# Exploring a minibinder's interface with phosphatidylethanolamine-binding protein

The target is phosphatidylethanolamine-binding protein from Euechinoidea, or possibly one domain of it.

Target sequence: MECYSEHEIVPHVLDAPPPAILKVEWNDDVKCMLGNELTPTQVQKQPSVLEWETEEDALYTILFTDPDSPTRTDPNRVEVVHWLVFNIPGCDVSKGLVHAAYIESGPREGSGFHRYVYLVYKQSQPITPNDSYRPRSPERRKPWNTRKFVEEYGLGAPIAGNFYIAQFDNYVTQFRAEMMAAGSK

Starting binder sequence: QAELSEEEKREQIQNLARNYAFLMKLEAKRNGGKMPELGSPAFWAAYKALRERFPGQEAEFQEELDKALRQ

The two are predicted to dock like this:
């Protein structure tokens, strides 16, 4: 709870801390722990475990964002959306409607630590996206605005969340080369 | 902009169809087991999204939807 304020996710991205901890884990005991340091190498794949408390027949949205482009300290920093999945039944993310394909943490060399934030929202109804699907490409990933997104879809406050911080490591070099080959920038 | 490969397009059509089949089954569960008609607002929203992104792929979408509904 205090971790969101200490890392300034409240108030930069959220009005209040999520009331529950989203379980976010990778292989080999790599876990989000409310602001711990992880490396891009450790988190290069989608999390293998994503769990939160669900209600019968409810649908959920998961959002994964980095609010620190180009750097955490830049007063004009913007968010980058890394993953967005609508209409998730229970915790079965694989059955959700992917609207932004997963792009792993890839902070630029020299940009310092970025915050990487996972948020889960309970939907009041099924969602039909208002804009085009975002493939695995750097295009249309920034500027993102979580508050505006939440208002547009009537999602309210997140029910669960977690986050880690990460900075450049050697994996990012290959990742960025692949992203440049796939997209234009 | 990046264009999707034919395989990526197929994957996205499958993802859309499977998610919509699930939503239709959920609505049916809430409505005494009666499947919603294909003219429902939810179906037309999905169909509109398909047509905007993948014109001419309606038959594949319908095939995947029918398959998912029968499972």
């Amino acid at each position: 709870m205090e971790c969101y304020s200490e890392h300034e996710i409240v108030p930069h991205v959220l009005d209040a801390p999520p009331p529950a901890i989203l379980k976010v884990e990778w292989n080999d005991d790599v876990k989000c722990m409310l602001g711990n340091e992880l490396t891009p190498t450790q988190v290069q794949k989608q999390p293998s475990v994503l769990e939160w408390e669900t209600e019968e027949d409810a649908l959920y949205t998961i959002l994964f964002t980095d609010p620190d482009s180009p750097t955490r300290t830049d007063p004009n920093r913007v968010e980058v959306v890394h993953w967005l999945v609508f209409n998730i039944p229970g915790c079965d993310v694989s059955k959700g409607l992917v609207h932004a394909a997963y792009i792993e943490s890839g902070p630029r060399e020299g940009s310092g630590f970025h915050r990487y934030v996972y948020l889960v929202y309970k939907q009041s109804q099924p969602i039909t996206p208002n804009d085009s699907y975002r493939p695995r490409s750097p295009e249309r990933r920034k500027p993102w605005n979580t508050r505006k997104f939440v208002e547009e879809y009537g999602l309210g406050a997140p029910i669960a969340g977690n986050f880690y911080i990460a900075q450049f490591d050697n994996y990012v070099t290959q990742f960025r080369a692949e992203m440049m080959a796939a997209g234009s920038k | 902009q990046a264009e999707l490969s034919e395989e990526e397009k197929r994957e996205q059509i499958q993802n859309l169809a499977r998610n919509y089949a699930f939503l239709m089954k959920l609505e049916a569960k809430r409505n005494g087991g009666k499947m919603p008609e294909l003219g429902s607002p939810a179906f037309w929203a999905a169909y509109k999204a398909l047509r905007e992104r993948f014109p001419g792929q309606e038959a594949e979408f319908q095939e995947e939807l029918d398959k998912a509904l029968r499972q």

All structures and binding changes here are computed predictions for each variant, not measurements.

## Helix 1 beside target Asp57 and Pro89

The first design combines Phe22→Met and Arg30→Val, which compromise predicted affinity. In the starting binder, Phe22 rests against target Pro89, and Arg30 hydrogen-bonds to the backbone of target Asp57. Methionine lacks the flat ring and valine's side chain cannot make that bond, so either could be responsible. The variant has no reliable placement on the target, and the starting binder remains the working design.

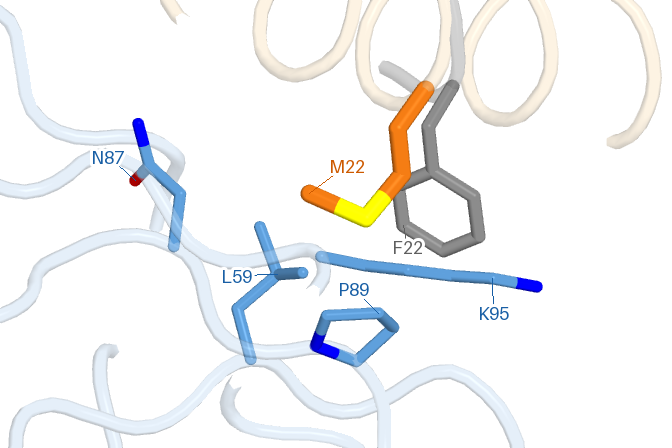
Phe22→Met is overlaid on the earlier pose, with the old side chain in gray, the new one in orange, and target Leu59, Asn87, Pro89 and Lys95 in blue. Here and below, any dashes link polar atoms that lie close in one sampled model; the description keeps to bonds found in a majority of the models.

For Leu26→Met with Lys29→Leu, the prediction is that binding is sharply down. Leu26 touches target Asp57 and Leu59, while Lys29 forms salt bridges with target Glu56 and Asp57. Removing a positive charge beside this acidic loop may be costly, though the variant's own contacts are uncertain.

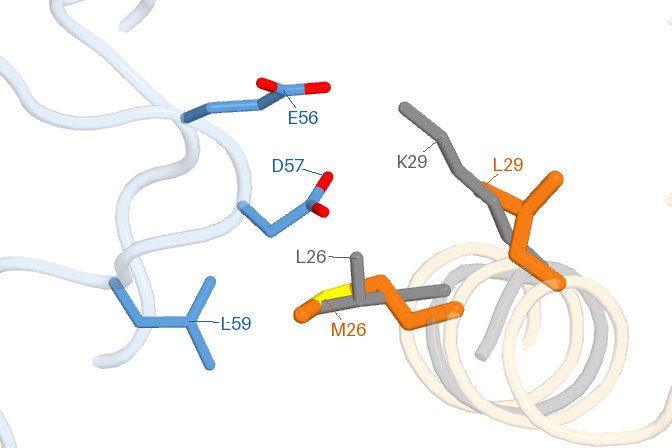
Leu26→Met and Lys29→Leu appear beside target Glu56, Asp57 and Leu59.

For modelled binding, Leu26→Arg with Ala45→Gly is beneficial. Arg26 keeps the contact with target Leu59 and adds a salt bridge to target Asp57 and a hydrogen bond to its backbone. A carbon chain with a charged tip plausibly suits this partly greasy, partly acidic patch. Meanwhile, binder Leu23 loses target Leu59, binder Lys29 loses its bridge to Asp57, and Gly45 on helix 2 only grazes target Thr128, where alanine packed. Both replacements enter the working design.

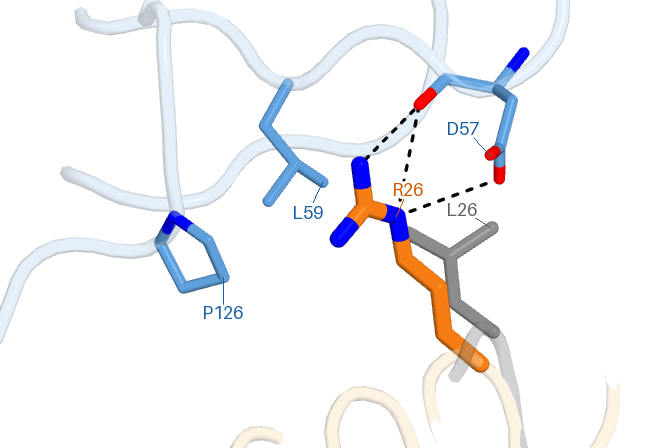
Leu26→Arg is shown with target Asp57, Leu59 and Pro126.

Predicted affinity for the Leu23→Phe and Arg26→Gln variant goes down steeply, with no convincing bound arrangement. Glutamine cannot form the salt bridge to target Asp57, and phenylalanine may be too bulky for leucine's place against target Asn87 and Pro126.

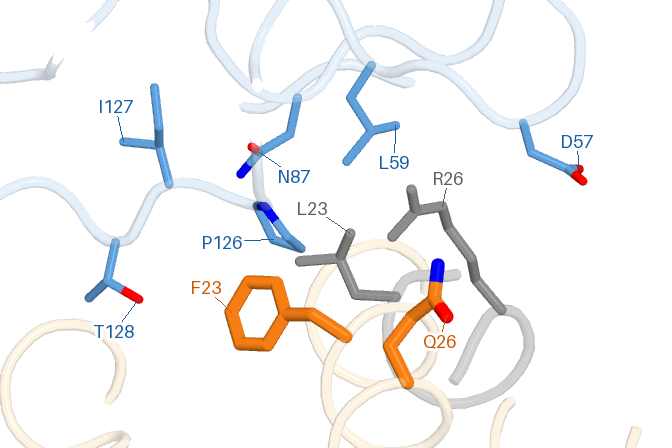
Leu23→Phe and Arg26→Gln are drawn near target Asp57, Leu59, Asn87 and Pro126.

## Helix 2 beside target Tyr133

The Glu52→Leu and Arg53→Tyr replacements greatly boost predicted affinity. Glu52 had no lasting contact, whereas Leu52 lies against target Asn130 and Asp131. Arg53 only brushed target Tyr133, whereas Tyr53 hydrogen-bonds to target His99 and nestles among His99, Pro129, Ser132 and Tyr133.

Binder Lys48 also gains contacts with target Thr128 and Asn130, although binder Gln12 loses its hydrogen bond to Tyr133. The gain probably comes from putting two underused positions to work, in shares that cannot be separated here. Both replacements are carried forward.

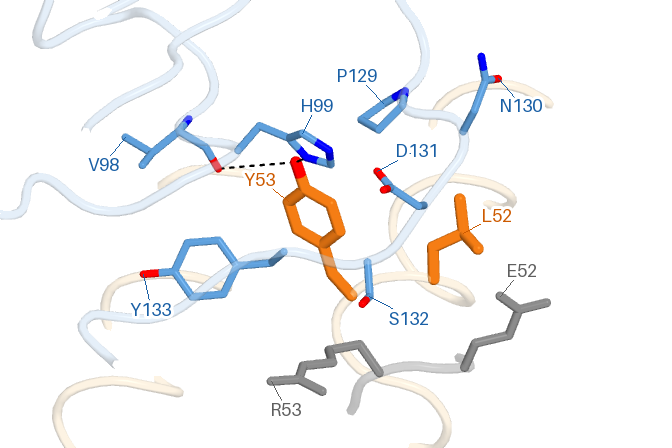
Glu52→Leu and Arg53→Tyr appear with target His99 and the loop from Pro129 to Tyr133.

## The middle of helix 1

With Ala2→Ile and Asn19→Asp, the call is that predicted binding is far down. Asn19 hydrogen-bonds to target Asn87 and to the backbones of target Asn87 and Lys95. Aspartate has a similar shape, but its charged side chain cannot donate hydrogen bonds. Ala2 bonds to target Glu139 through its own backbone, which isoleucine retains, so position 19 is the likelier cause. There is no dependable pose to confirm this.

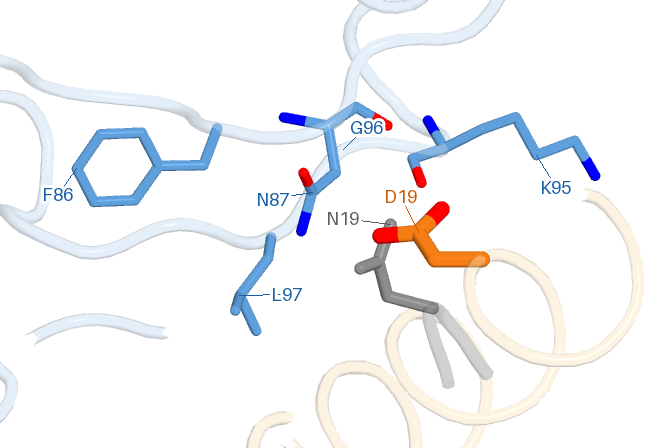
Asn19→Asp is shown among target Asn87, Lys95, Gly96 and Leu97.

For computed binding, Phe22→Tyr with Met24→Ile is helpful, and both join the working design. Tyr22 keeps the ring against target Pro89 but gives up target Leu59, which binder Leu23 regains. Position 24 has no steady contact before or after, and binder Lys48 loses its hydrogen bond to target Asn130. These contacts do not clearly explain the gain.

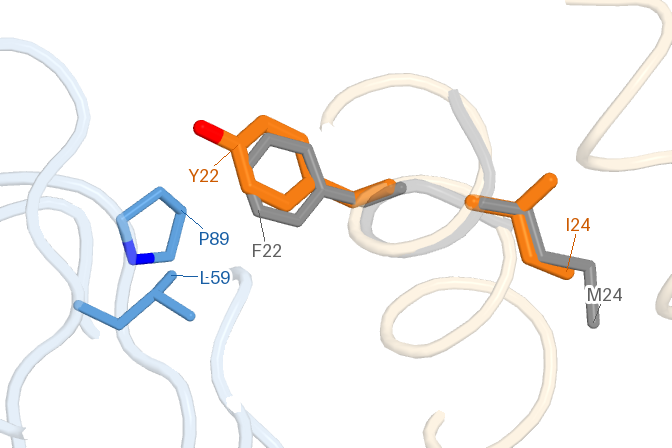
Phe22→Tyr and Met24→Ile are drawn with target Leu59 and Pro89.

Predicted affinity for the design with Gln12→Lys, Asn15→Tyr and Asn19→Tyr falls a long way, and its docking is uncertain. Gln12 leans on target Tyr133, while Asn15 hydrogen-bonds to the backbone of target Gly96 and Val98, next to the Asn19 network. Large rings probably cannot reproduce the close fit of these two short amides.

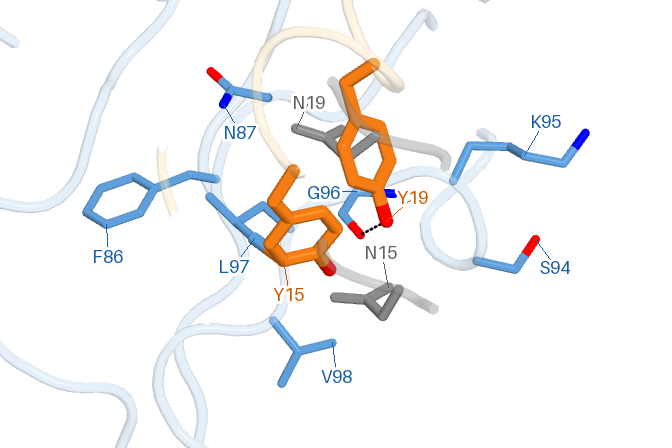
Asn15→Tyr and Asn19→Tyr appear beside target Asn87 and Ser94 through Val98.

Together, Leu16→Ile, Asn19→Gln and Phe54→Tyr severely compromise expected affinity and leave no trustworthy pose. Leu16 contacts target Leu97, and Phe54, in a binder loop, just reaches target Tyr133. Glutamine preserves the amide at position 19, but its extra carbon may push that group out of register with its partners.

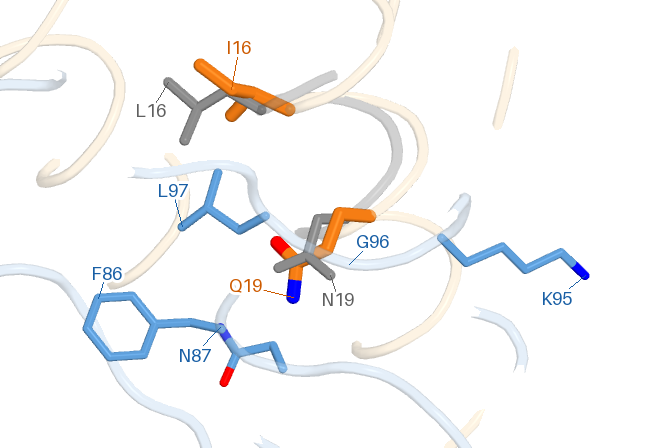
Asn19→Gln and Leu16→Ile are shown near target Asn87, Lys95 and Leu97.

## Across both helices

For Lys9→Arg with Tyr53→Glu, modelled binding is down. Neither side chain at position 9 steadily engages the target. Glu53 still touches target Ser132 and Tyr133 and bonds to the latter's backbone, but loses target His99 and Pro129. The missing tyrosine contacts seem to outweigh those regained by binder Gln12 and Asn15, and Tyr53 stays.

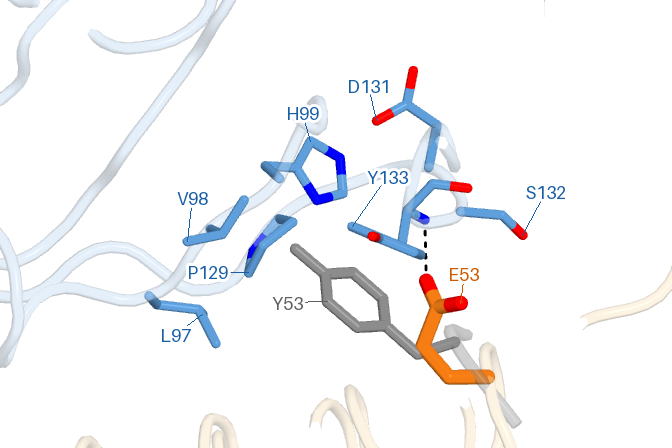
Tyr53→Glu is drawn with target His99, Pro129, Ser132 and Tyr133.

For predicted binding, the combination of Glu8→Gln, Leu23→Tyr and Ala49→His is very harmful. Glu8 skims the target near Pro135, as Ala49 does near Thr128, while Leu23 sits against target Leu59, Asn87 and Pro126. A ring at position 23 may again cause crowding, as might histidine at 49, but the variant cannot be placed with confidence.

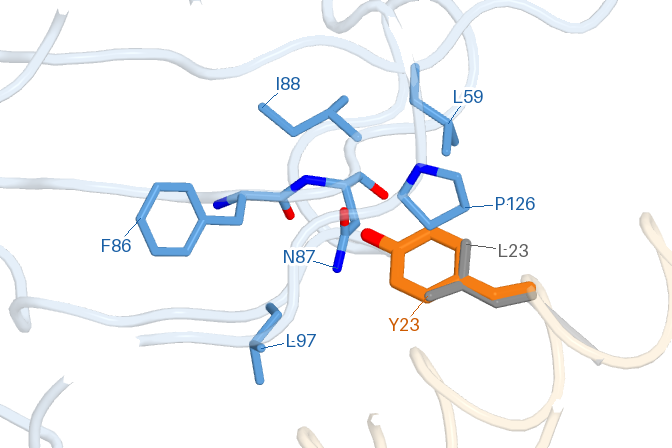
Leu23→Tyr is overlaid on the earlier pose among target Leu59, Asn87 and Pro126.

Predicted affinity for the Gln12→Leu, Leu16→Ile and Gly45→Ala variant goes up, and all three are kept. Their target partners are unchanged: Tyr133, Leu97 and, faintly, Thr128, respectively. Binder Tyr20 gains target Leu97 and binder Tyr53 gains packing and a hydrogen bond at target Val98, while binder Leu4 loses target Pro135.

Leucine may suit the Tyr133 ring better than polar glutamine, though no replacement is isolated. Since Ile16 is tolerated here, it is a less likely cause of the earlier loss alongside Asn19→Gln.

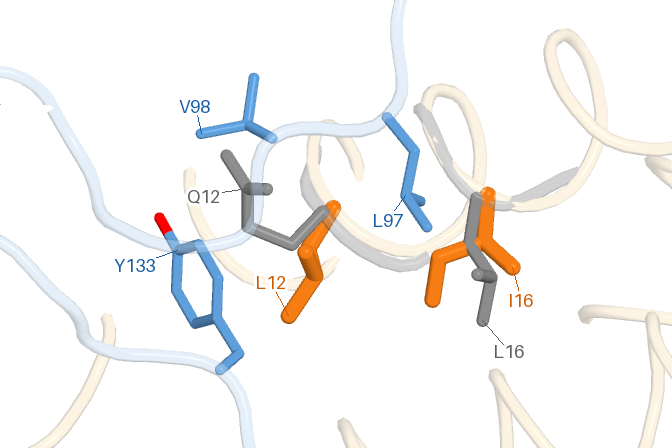
Gln12→Leu and Leu16→Ile appear with target Leu97, Val98 and Tyr133.

The Asn19→Glu and Leu23→Ile replacements heavily compromise computed affinity, leaving the bound geometry unresolved. Glutamate both lengthens position 19 and removes its donor group near target Asn87 and Lys95. Isoleucine branches closer to the backbone than leucine and may also fit less well against target Pro126.

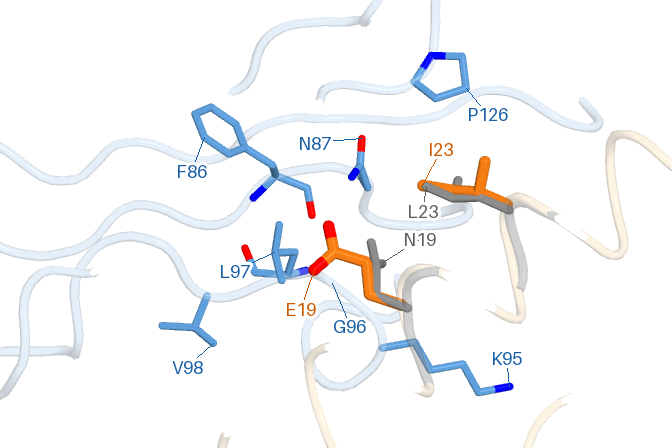
Asn19→Glu and Leu23→Ile are overlaid on the earlier pose near target Asn87, Lys95, Leu97 and Pro126.

## The binder's N-terminus

For Gln1→His with Ala2→Tyr, predicted binding is essentially flat. His1 keeps the backbone hydrogen bond to target Glu139. Tyr2 lies against target Pro135, Ser137 and Gly183, where alanine made only glancing contacts. Extra packing from a possibly mobile tail seems to add little, and neither replacement is kept.

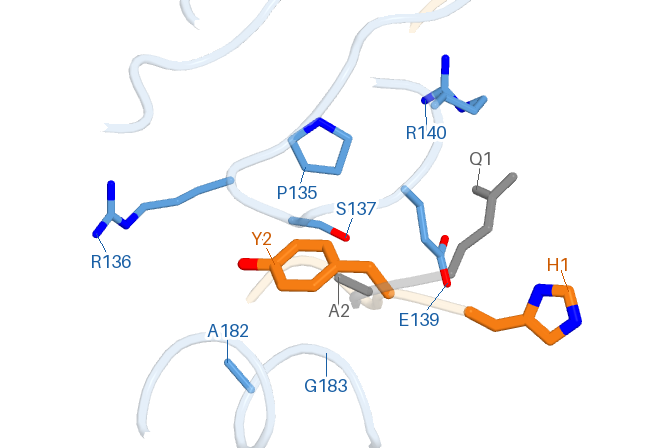
Gln1→His and Ala2→Tyr are shown with target Pro135, Ser137, Glu139 and Gly183.

## The C-terminal part of helix 1

For expected binding, Tyr22→Ser, Arg26→Phe and Arg30→Ala together are strongly harmful. Ser22 no longer reaches target Pro89. Phe26 still touches target Asp57, but both arginine salt bridges to it disappear, and Ala30 has no steady partner. Binder Leu23 also loses target Asn87. Lost charge pairing and lost packing probably both contribute.

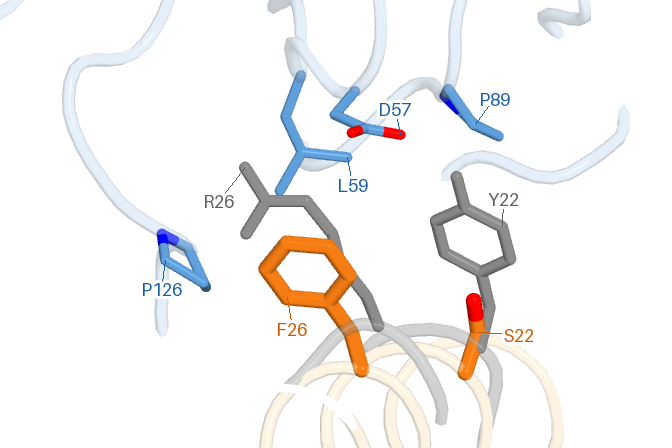
Arg26→Phe and Tyr22→Ser are drawn beside target Asp57, Leu59, Pro89 and Pro126.

## The whole interface

The best design overall carries Gln12→Leu, Leu16→Ile, Phe22→Tyr, Met24→Ile, Leu26→Arg, Glu52→Leu and Arg53→Tyr, with position 45 back at alanine. It is predicted to bind far better than the start, through a confidently modelled interface.

Final binder sequence: QAELSEEEKRELIQNIARNYAYLIKREAKRNGGKMPELGSPAFWAAYKALRLYFPGQEAEFQEELDKALRQ

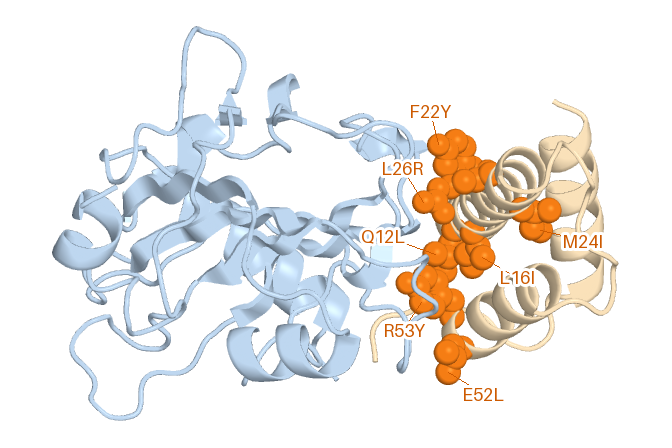
The final complex shows the target in pale blue and the binder in pale orange, with side chains that differ from the start as orange spheres.

The predictions favor short, neutral amides at binder positions 15 and 19 to hydrogen-bond with the target backbone. The case is strongest for Asn19: every design replacing it fares far worse, although each also carries other changes. Around these, they favor aliphatic side chains at 12, 16 and 23, and a ring at 22 against target Pro89. Arginines at 26 and 30 suit target Asp57, while leucine at 52 and tyrosine at 53 cover the target's Pro129 to Tyr133 loop, with the tyrosine also bonding to target His99.

The same predictions argue against charge or extra length at 19, aromatic bulk at 23, an acid at 53, and stripping positive charge from beside the target's acidic loop.